Supplementary Note: Sequence changes in a three-helix minibinder against an SRR1-like domain protein

The target is an SRR1-like domain-containing protein from Aureobasidium, possibly one domain of a longer chain.

Target sequence: MPTTISSWVEAQRASQEKWQKDPLEKEENFLIHSAFEQLLNNQLSASSTASRINEIVSPRLISGLRASVGSIWGLFADATKHFEINGTDGMTYDEWHSQEEELLNATVLVATLMQRGGSFRIGMMYHAHDAFNEIELPFDDEREMADEWKMYIPPAEAWMSIAGEKLFGLCFDKSVIHSAEPHERIRKAFNADRWALWKQRFAELAEQEDIDERCRGLARKAVEKMRGIEQRVQL

Starting minibinder, 83 residues: RRRRMSLKGIALFLAIIFDAFLDEIDDDGDGSIDVDELKKLLKQYVDEIRESGSPEVAKILDKAIDLHTEIIKQYLEERKKAA

Predicted complex (target, then binder):
Amino acid sequence: MPTTISSWVEAQRASQEKWQKDPLEKEENFLIHSAFEQLLNNQLSASSTASRINEIVSPRLISGLRASVGSIWGLFADATKHFEINGTDGMTYDEWHSQEEELLNATVLVATLMQRGGSFRIGMMYHAHDAFNEIELPFDDEREMADEWKMYIPPAEAWMSIAGEKLFGLCFDKSVIHSAEPHERIRKAFNADRWALWKQRFAELAEQEDIDERCRGLARKAVEKMRGIEQRVQL
Amino acid sequence: RRRRMSLKGIALFLAIIFDAFLDEIDDDGDGSIDVDELKKLLKQYVDEIRESGSPEVAKILDKAIDLHTEIIKQYLEERKKAA
């Protein structure tokens, strides 16, 4: 018998209570966990749950809303882990490839949001940095080389194809760099040397014969996009 | 051992997306990002998970998306009243 939603939510609430020293925070988290439980048990609609959560946090600044949203996503993430355990024995080759598609689709969404938005956000920039970091790293003998490139080349290409102009701005445009300046890790991750490295790595991956042709084609597409951006800026 | 996005990892990426979306709303002020389009794209993910044989995870993520889009919609309405 799987753990019931109500018993699982109660365990999560009790576990978090150990780390909460402020009685007001304890009360807020109790009310949020209760609304979360009712939502998962179909006892409360998403709209009513949202209204209740907004009432709990509305006396505070927007930062209170963000903290509560992050905590609620943590509960959802832990719930998916709990139900994943019930089905994770014998993860198949098809299940592994489904996660490749999910990573790519998530990447396309985040890159699209960054390209549409008016400013840079630290979370979107970290998502892009992680994608490029994976193609920078040399593989060692202990990794499954062919399957790793199927996981990492498509998301990196998607970032460059969708948001390459904004990524170029993060690396080269003084006005864009200034608006992102407070974040030392972003400045370290996005600069002219990194842009040149990514272009070189895509070019190398495009010619690597033990990588399948789809991934080599995506790497070539990324190089072509990067070169096109560079040429337009030179004008 | 392998670097892969687990189903928990998918939920955490969705959380990053919503946090980034809230940042966009705060800085832009004009609400140019369409919450319904965001919801549609995220529901496409859930449908893929459901079809791959993880229906309990899909139910949880479906509710997470519904809740967070409603939170954003209600926040945007409150900002319009304050303006």

Structures and outcomes alike are computed: every effect on binding given here is a model's prediction, not a laboratory result. Each mutant was compared with the parent, the best design so far, and replaced it only if it scored higher.

In the starting model, three binder helices sat on a largely helical target surface. Binder helix 1 ran past target W73, A77, L109 and V110, with D19, D23 and D26 forming salt bridges to target R66. Binder helix 2 touched the target mainly through Y45, at N105 and A106. Binder helix 3 placed I60, A64, L67 and I71 against a nonpolar stretch that included target L39, A50, I53 and F76, while K63 and Q74 made hydrogen bonds at its border.

1. The first mutant carried E37H and L41E, both on binder helix 2. In the parent, E37 only grazed target R116 and L41 made slight contact with target L109. The pair is predicted to be neutral, and the parent stood. H37 still only grazed R116, whereas E41 formed a salt bridge with it. The new charge pairing probably made up for the little nonpolar contact that was lost.

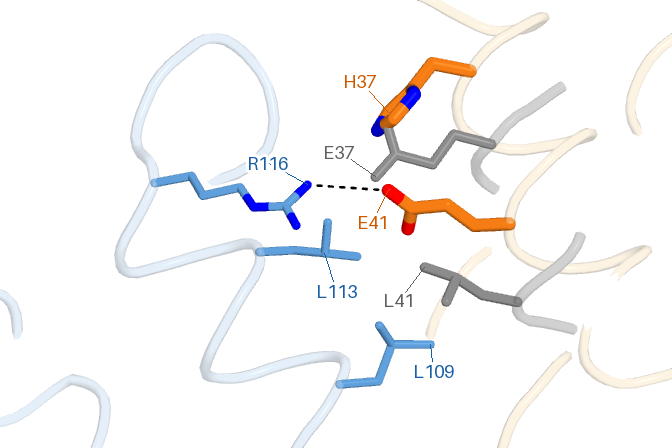
Close-up of L41E and E37H, with the old side chains gray, the new ones orange and target residues L109, L113 and R116 blue. Each close-up shows one of several predicted models, with close polar atoms joined by dashes; the discussion ignores those that don't recur across predictions.

2. The next mutant combined I60M and D66F on binder helix 3. I60 lay against target F76, A79, T80 and F83, and D66 lightly touched target A46. Together the changes are expected to hurt, so the parent was kept. The model gave no reliable placement for this mutant, so its contacts cannot be read. Flexible methionine may fill the I60 site less well, but the share of D66F is unknown.

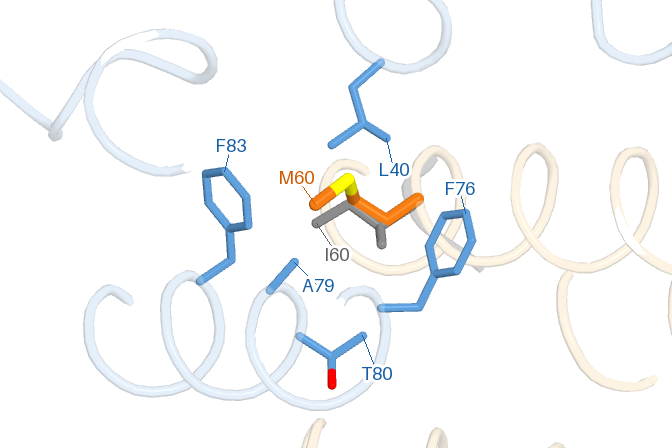
Close-up of I60M, laid onto the earlier design's pose, with target residues L40, F76, A79, T80 and F83.

3. Three changes came together here: Y45S on binder helix 2, with K63Y and I71F on helix 3. Y45 hydrogen-bonded to the backbone of target N105 and A106, K63 bonded to the backbone of L39 and to N42, and I71 rested on A50 and V69. The mutant scores below the parent, which was retained. Its position on the target could not be modelled dependably. Serine is too small to replace the tyrosine's contacts, a likely part of the loss, though no single change can be blamed.

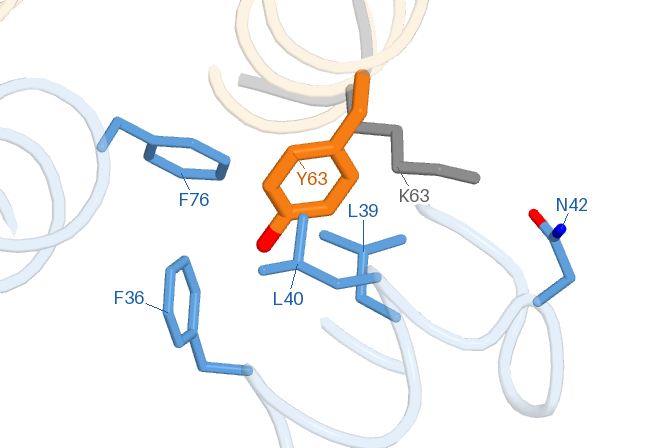
Close-up of K63Y, laid onto the earlier design's pose, with target residues F36, L39, L40, N42 and F76.

4. This mutant paired L41F on binder helix 2 with D66Y on helix 3. Both parent residues were marginal, L41 beside target L109 and D66 beside target A46. The combination is computed to be unfavorable, and the parent remained in place. Again no trustworthy pose emerged. The parent's light contacts do not explain the drop; added aromatic bulk at either site is a possible cause.

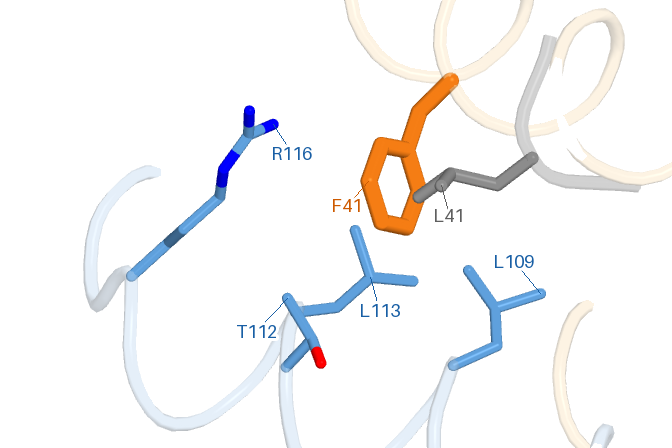
Close-up of L41F, with target residues L109, T112, L113 and R116.

5. D23W and D26Y on binder helix 1 were joined by Q74N on helix 3. Both aspartates formed salt bridges with target R66. Q74 bonded to the backbone of target S47 and S51 and to the side chains of S51 and N54. The mutant is predicted to be neutral and was not carried forward. The binder shifted: W23 settled on target I122, G123 and Y126, Y26 and N74 kept only light contacts, and binder L38 gained target F120. The nonpolar contacts of W23 may have offset the lost charge pairs.

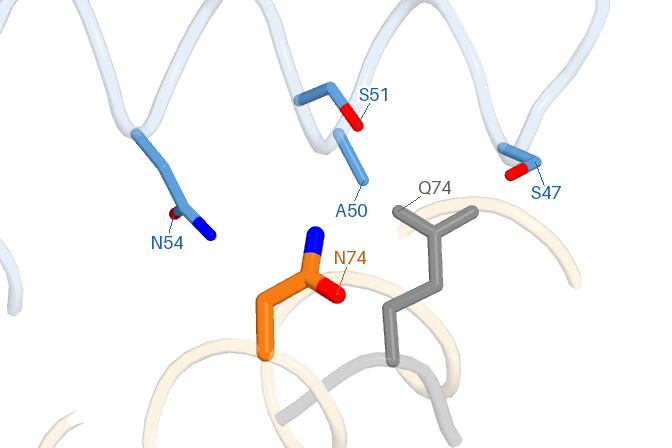
Close-up of Q74N, with target residues S47, A50, S51 and N54.

6. A single change, E48D, shortened an acidic side chain on binder helix 2. E48 had made only slight contact with target N105. The effect is predicted to be neutral, leaving the parent as it was. D48 had no lasting contact with the target, as might be expected of a shorter side chain, and little was there to lose.

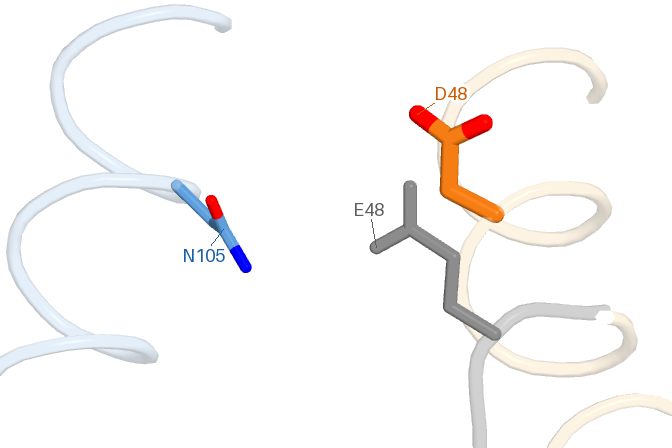
Close-up of E48D, with target residue N105.

7. L67Y was also tested alone, in the middle of binder helix 3. L67 was buried among target L39, T49, A50, I53 and F76. The change is expected to hurt, and the parent was kept. The model could not settle on a pose. Tyrosine is larger than leucine and carries a polar hydroxyl, both plausible handicaps in a mostly nonpolar pocket.

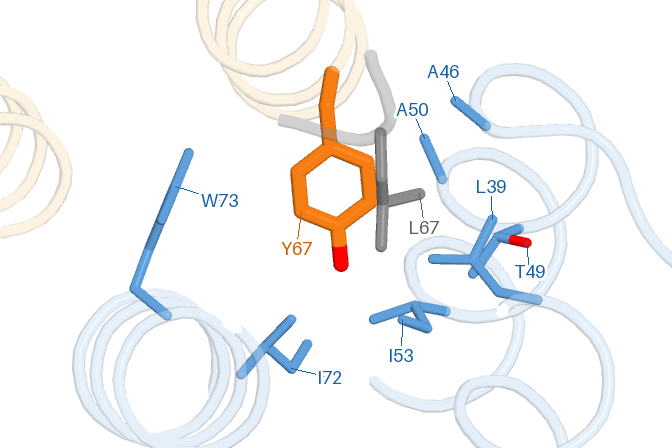
Close-up of L67Y, with target residues L39, A46, T49, A50, I53, I72 and W73.

8. L38A on binder helix 2 was combined with Q74E on helix 3. L38 brushed target L109 and L113, while Q74 held its hydrogen bonds to target S47, S51 and N54. The pair is predicted to be deleterious, so the parent did not change. No dependable pose was obtained. Glutamate brings a negative charge to a site where the neutral amide of Q74N had been tolerated, which may matter, but L38A was not separated from it.

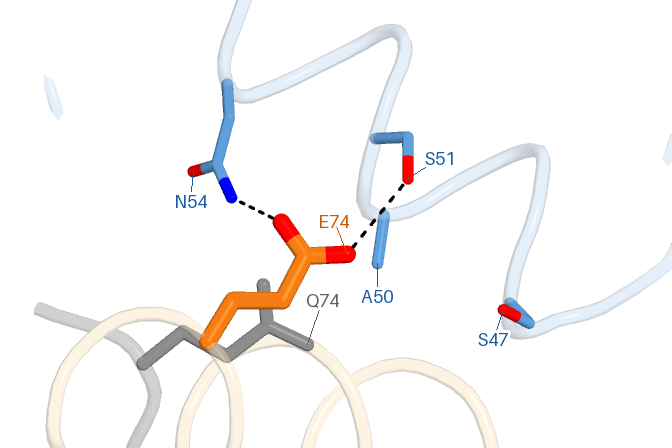
Close-up of Q74E, with target residues S47, A50, S51 and N54.

9. G9E on binder helix 1 and E56L at the start of helix 3 came next. Neither G9 nor E56 had a stable contact with the target. The mutant scores far above the parent and became the new parent. L56 now packed against target I5 and F83, while E9 still had no steady partner. With a shift in pose, binder F13 gained V110, I17 gained L113 and E24 gained S119; I60 lost F76, and Q74 lost some of its hydrogen bonds. A nonpolar residue suits the I5 and F83 surface better than a charged one, a probable contribution, though G9E was not tested apart.

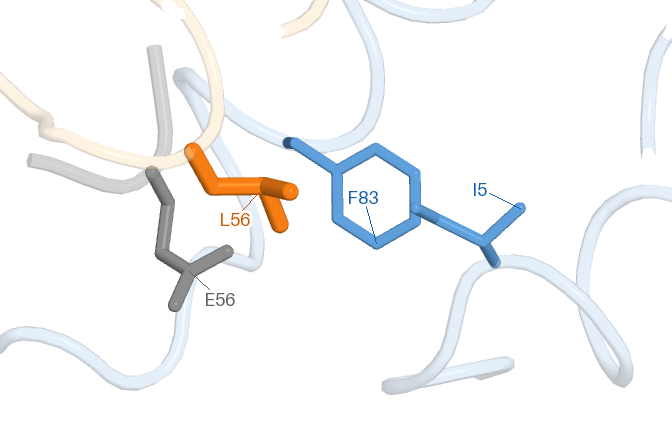
Close-up of E56L, with target residues I5 and F83.

10. From this parent, M5K in the N-terminal loop, L41Q on helix 2 and E78Q on helix 3 were introduced together. M5 made a backbone hydrogen bond to target E102, L41 touched T112, and E78 bonded to N54. The set is computed to be favorable, and it became the parent. K5 only skimmed L109, Q41 faced no target residue, and Q78 kept the bond to N54. Elsewhere, binder K8 formed a salt bridge with E102, and E9 bonded to H97. These new polar contacts on helix 1 may account for the gain, which cannot be assigned to one change.

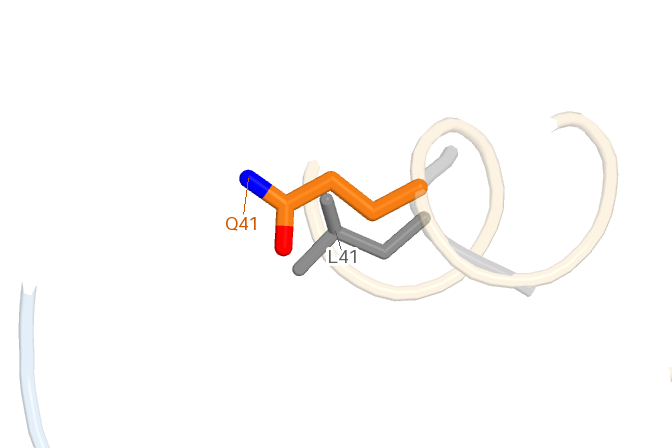
Close-up of L41Q, with the old binder laid onto the new pose and no target residue close enough to be drawn.

11. S6E and S54D, both in loops, accompanied E24K on binder helix 1. S6 hydrogen-bonded to target Y93, E24 lay on I122, and S54 barely reached F83. The mutant scores far below the parent, which was retained. No pose could be trusted. K24 would put a positive charge near target R121, a likely source of repulsion, but the three changes were not separated.

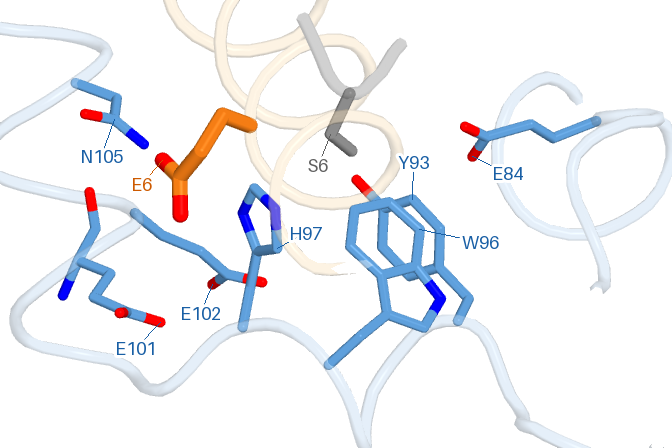
Close-up of S6E, laid onto the earlier design's pose, with target residues E84, Y93, W96, H97, E101, E102 and N105.

12. S54F was paired with L67M. S54 grazed target F83, and L67 packed against L39, T49, A50 and F76. The combination is predicted to be strongly deleterious, and the parent held. F54 moved onto target E84, and M67 kept L39 and T49 and reached F36 but gave up A50 and F76. Binder L7 lost its contacts with E84, and K8 lost its salt bridge with E102. That lost charge pair probably contributed.

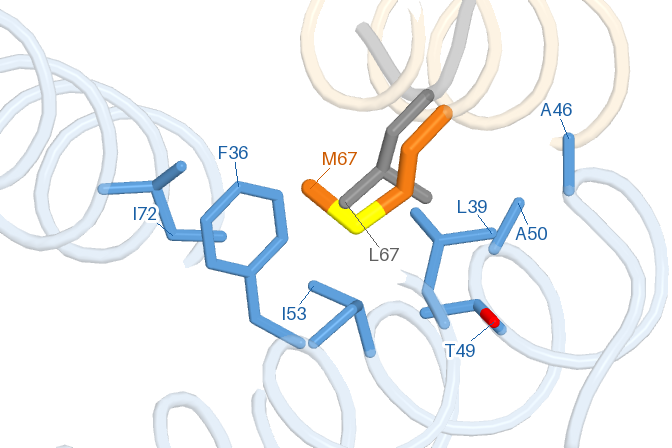
Close-up of L67M, with the old binder laid onto the new pose and target residues F36, L39, A46, T49, A50, I53 and I72.

13. K8W and I16V on binder helix 1 were made with I49D on helix 2. K8 paired with target E102 despite lying near K81, I16 packed on H127, and I49 packed on L109. Together they are computed to be highly unfavorable, and the parent was not replaced. W8 turned to T80 and K81, V16 made only faint contact, and binder E9 lost H97, E102 and N105. D49 sat near E102, where like charges should repel.

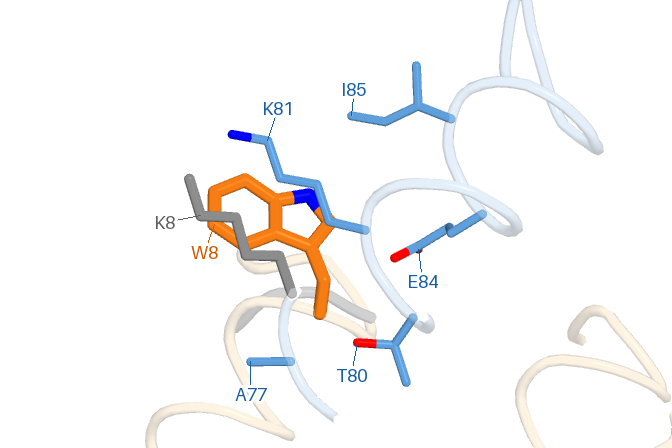
Close-up of K8W, with the old binder laid onto the new pose and target residues A77, T80, K81, E84 and I85.

14. Neighboring changes L7K and K8Y were combined on binder helix 1. L7 packed on target E84 and bonded to it through its backbone, while K8 held its salt bridge with E102. The mutant is expected to hurt binding, and the parent stayed. K7 kept E84 and added M91; Y8 contacted A77 and K81. Binder K5 gained a salt bridge with E134, but E9 again lost H97, E102 and N105. Uncharged tyrosine cannot replace lysine's salt bridge, a reasonable partial explanation.

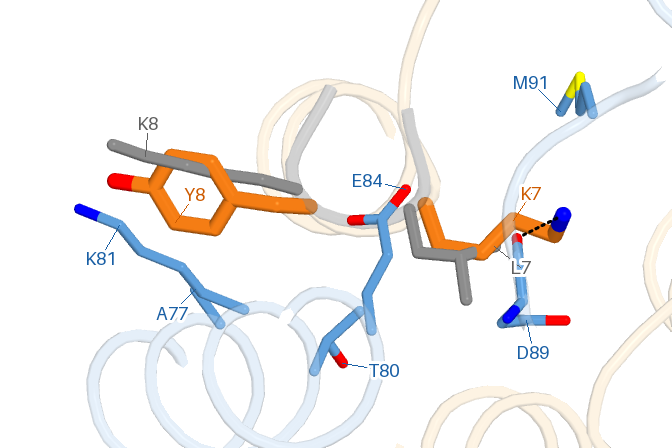
Close-up of K8Y and L7K, with the old binder laid onto the new pose and target residues A77, T80, K81, E84, D89 and M91.

15. L7A was tested alone. In the parent, L7 packed on target E84 and made a backbone hydrogen bond to it. The change is predicted to be beneficial, and this mutant became the parent. A7 kept the backbone bond and packed on T80. Nearby, binder K8 gained contact with A77 and K81, and V57 gained E84, while L12 lost A106. The smaller side chain may have let its neighbors sit closer.

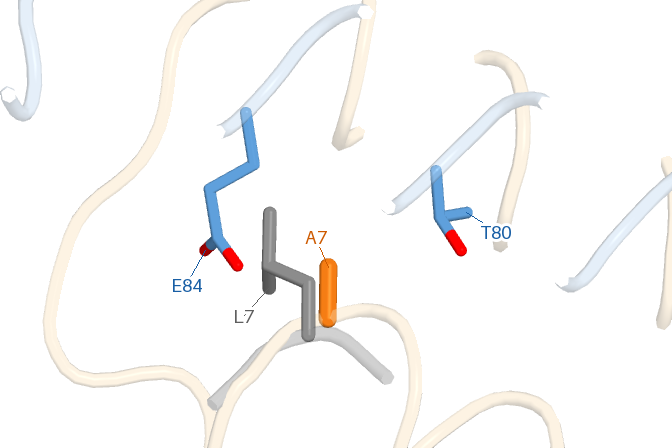
Close-up of L7A, with target residues T80 and E84.

16. R79E reversed a charge near the end of binder helix 3. R79 had no steady contact with the target. The mutant scores far below the parent, which was kept. E79 only brushed target I62. In the shifted pose, binder R4 and S6 lost M91 and K8 lost its salt bridge with E102, although Q74 regained N54. The contacts at position 79 itself do not explain so large a drop.

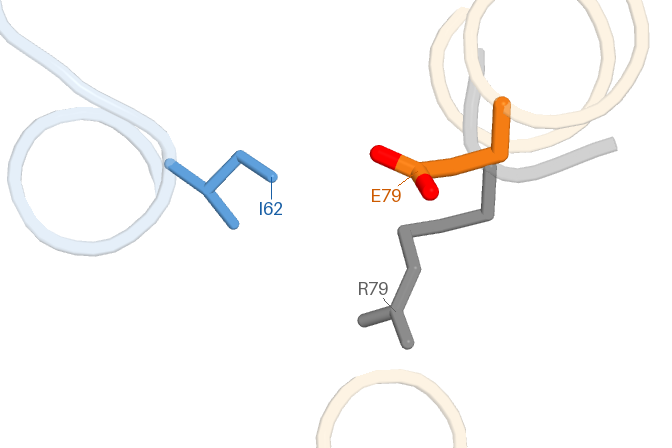
Close-up of R79E, with the old binder laid onto the new pose and target residue I62.

The best design overall was therefore the L7A mutant, which carries M5K, L7A, G9E, L41Q, E56L and E78Q relative to the start and is predicted to be far better than it.

Final sequence: RRRRKSAKEIALFLAIIFDAFLDEIDDDGDGSIDVDELKKQLKQYVDEIRESGSPLVAKILDKAIDLHTEIIKQYLEQRKKAA

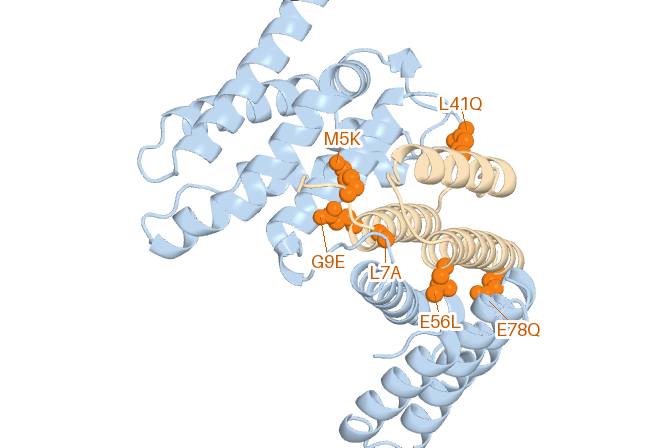
The whole final complex, with the target pale blue, the binder pale orange and the side chains that differ from the start as orange spheres.

What this target wants from a binder

The predictions favor a nonpolar face on binder helix 3. Leucine at 67 suits the pocket formed by target L39, T49, A50, I53 and F76: tyrosine alone was unfavorable there, and methionine was unfavorable alongside S54F. Isoleucine at 60 and leucine at 56 extend this face to target I5 and F83. At the border, K63 and Q74 supply hydrogen bonds; position 74 tolerated asparagine in a neutral combination, while glutamate appeared only in an unfavorable one.

On binder helix 1, F13, I16 and I17 cover target V110 and its neighbors. Position 7 favors a small residue, with alanine computed to be better than leucine. Lysine at 8 pairs with target E102, and both combinations that replaced it with an aromatic residue were unfavorable. E9 adds contacts with H97, E102 and N105. Acidic residues at 19, 23 and 26 suit target R66, though the neutral D23W and D26Y combination suggests that not all are needed.

On binder helix 2, Y45 bonds to the target backbone. Position 41 accepted polar residues in neutral or favorable combinations, whereas phenylalanine appeared only in an unfavorable one.

The predictions advise against acidic residues near target E102, bulky replacements in the L67 pocket and charge reversal at R79, even though R79 makes no steady contact. Where changes were made together, these lessons remain tentative.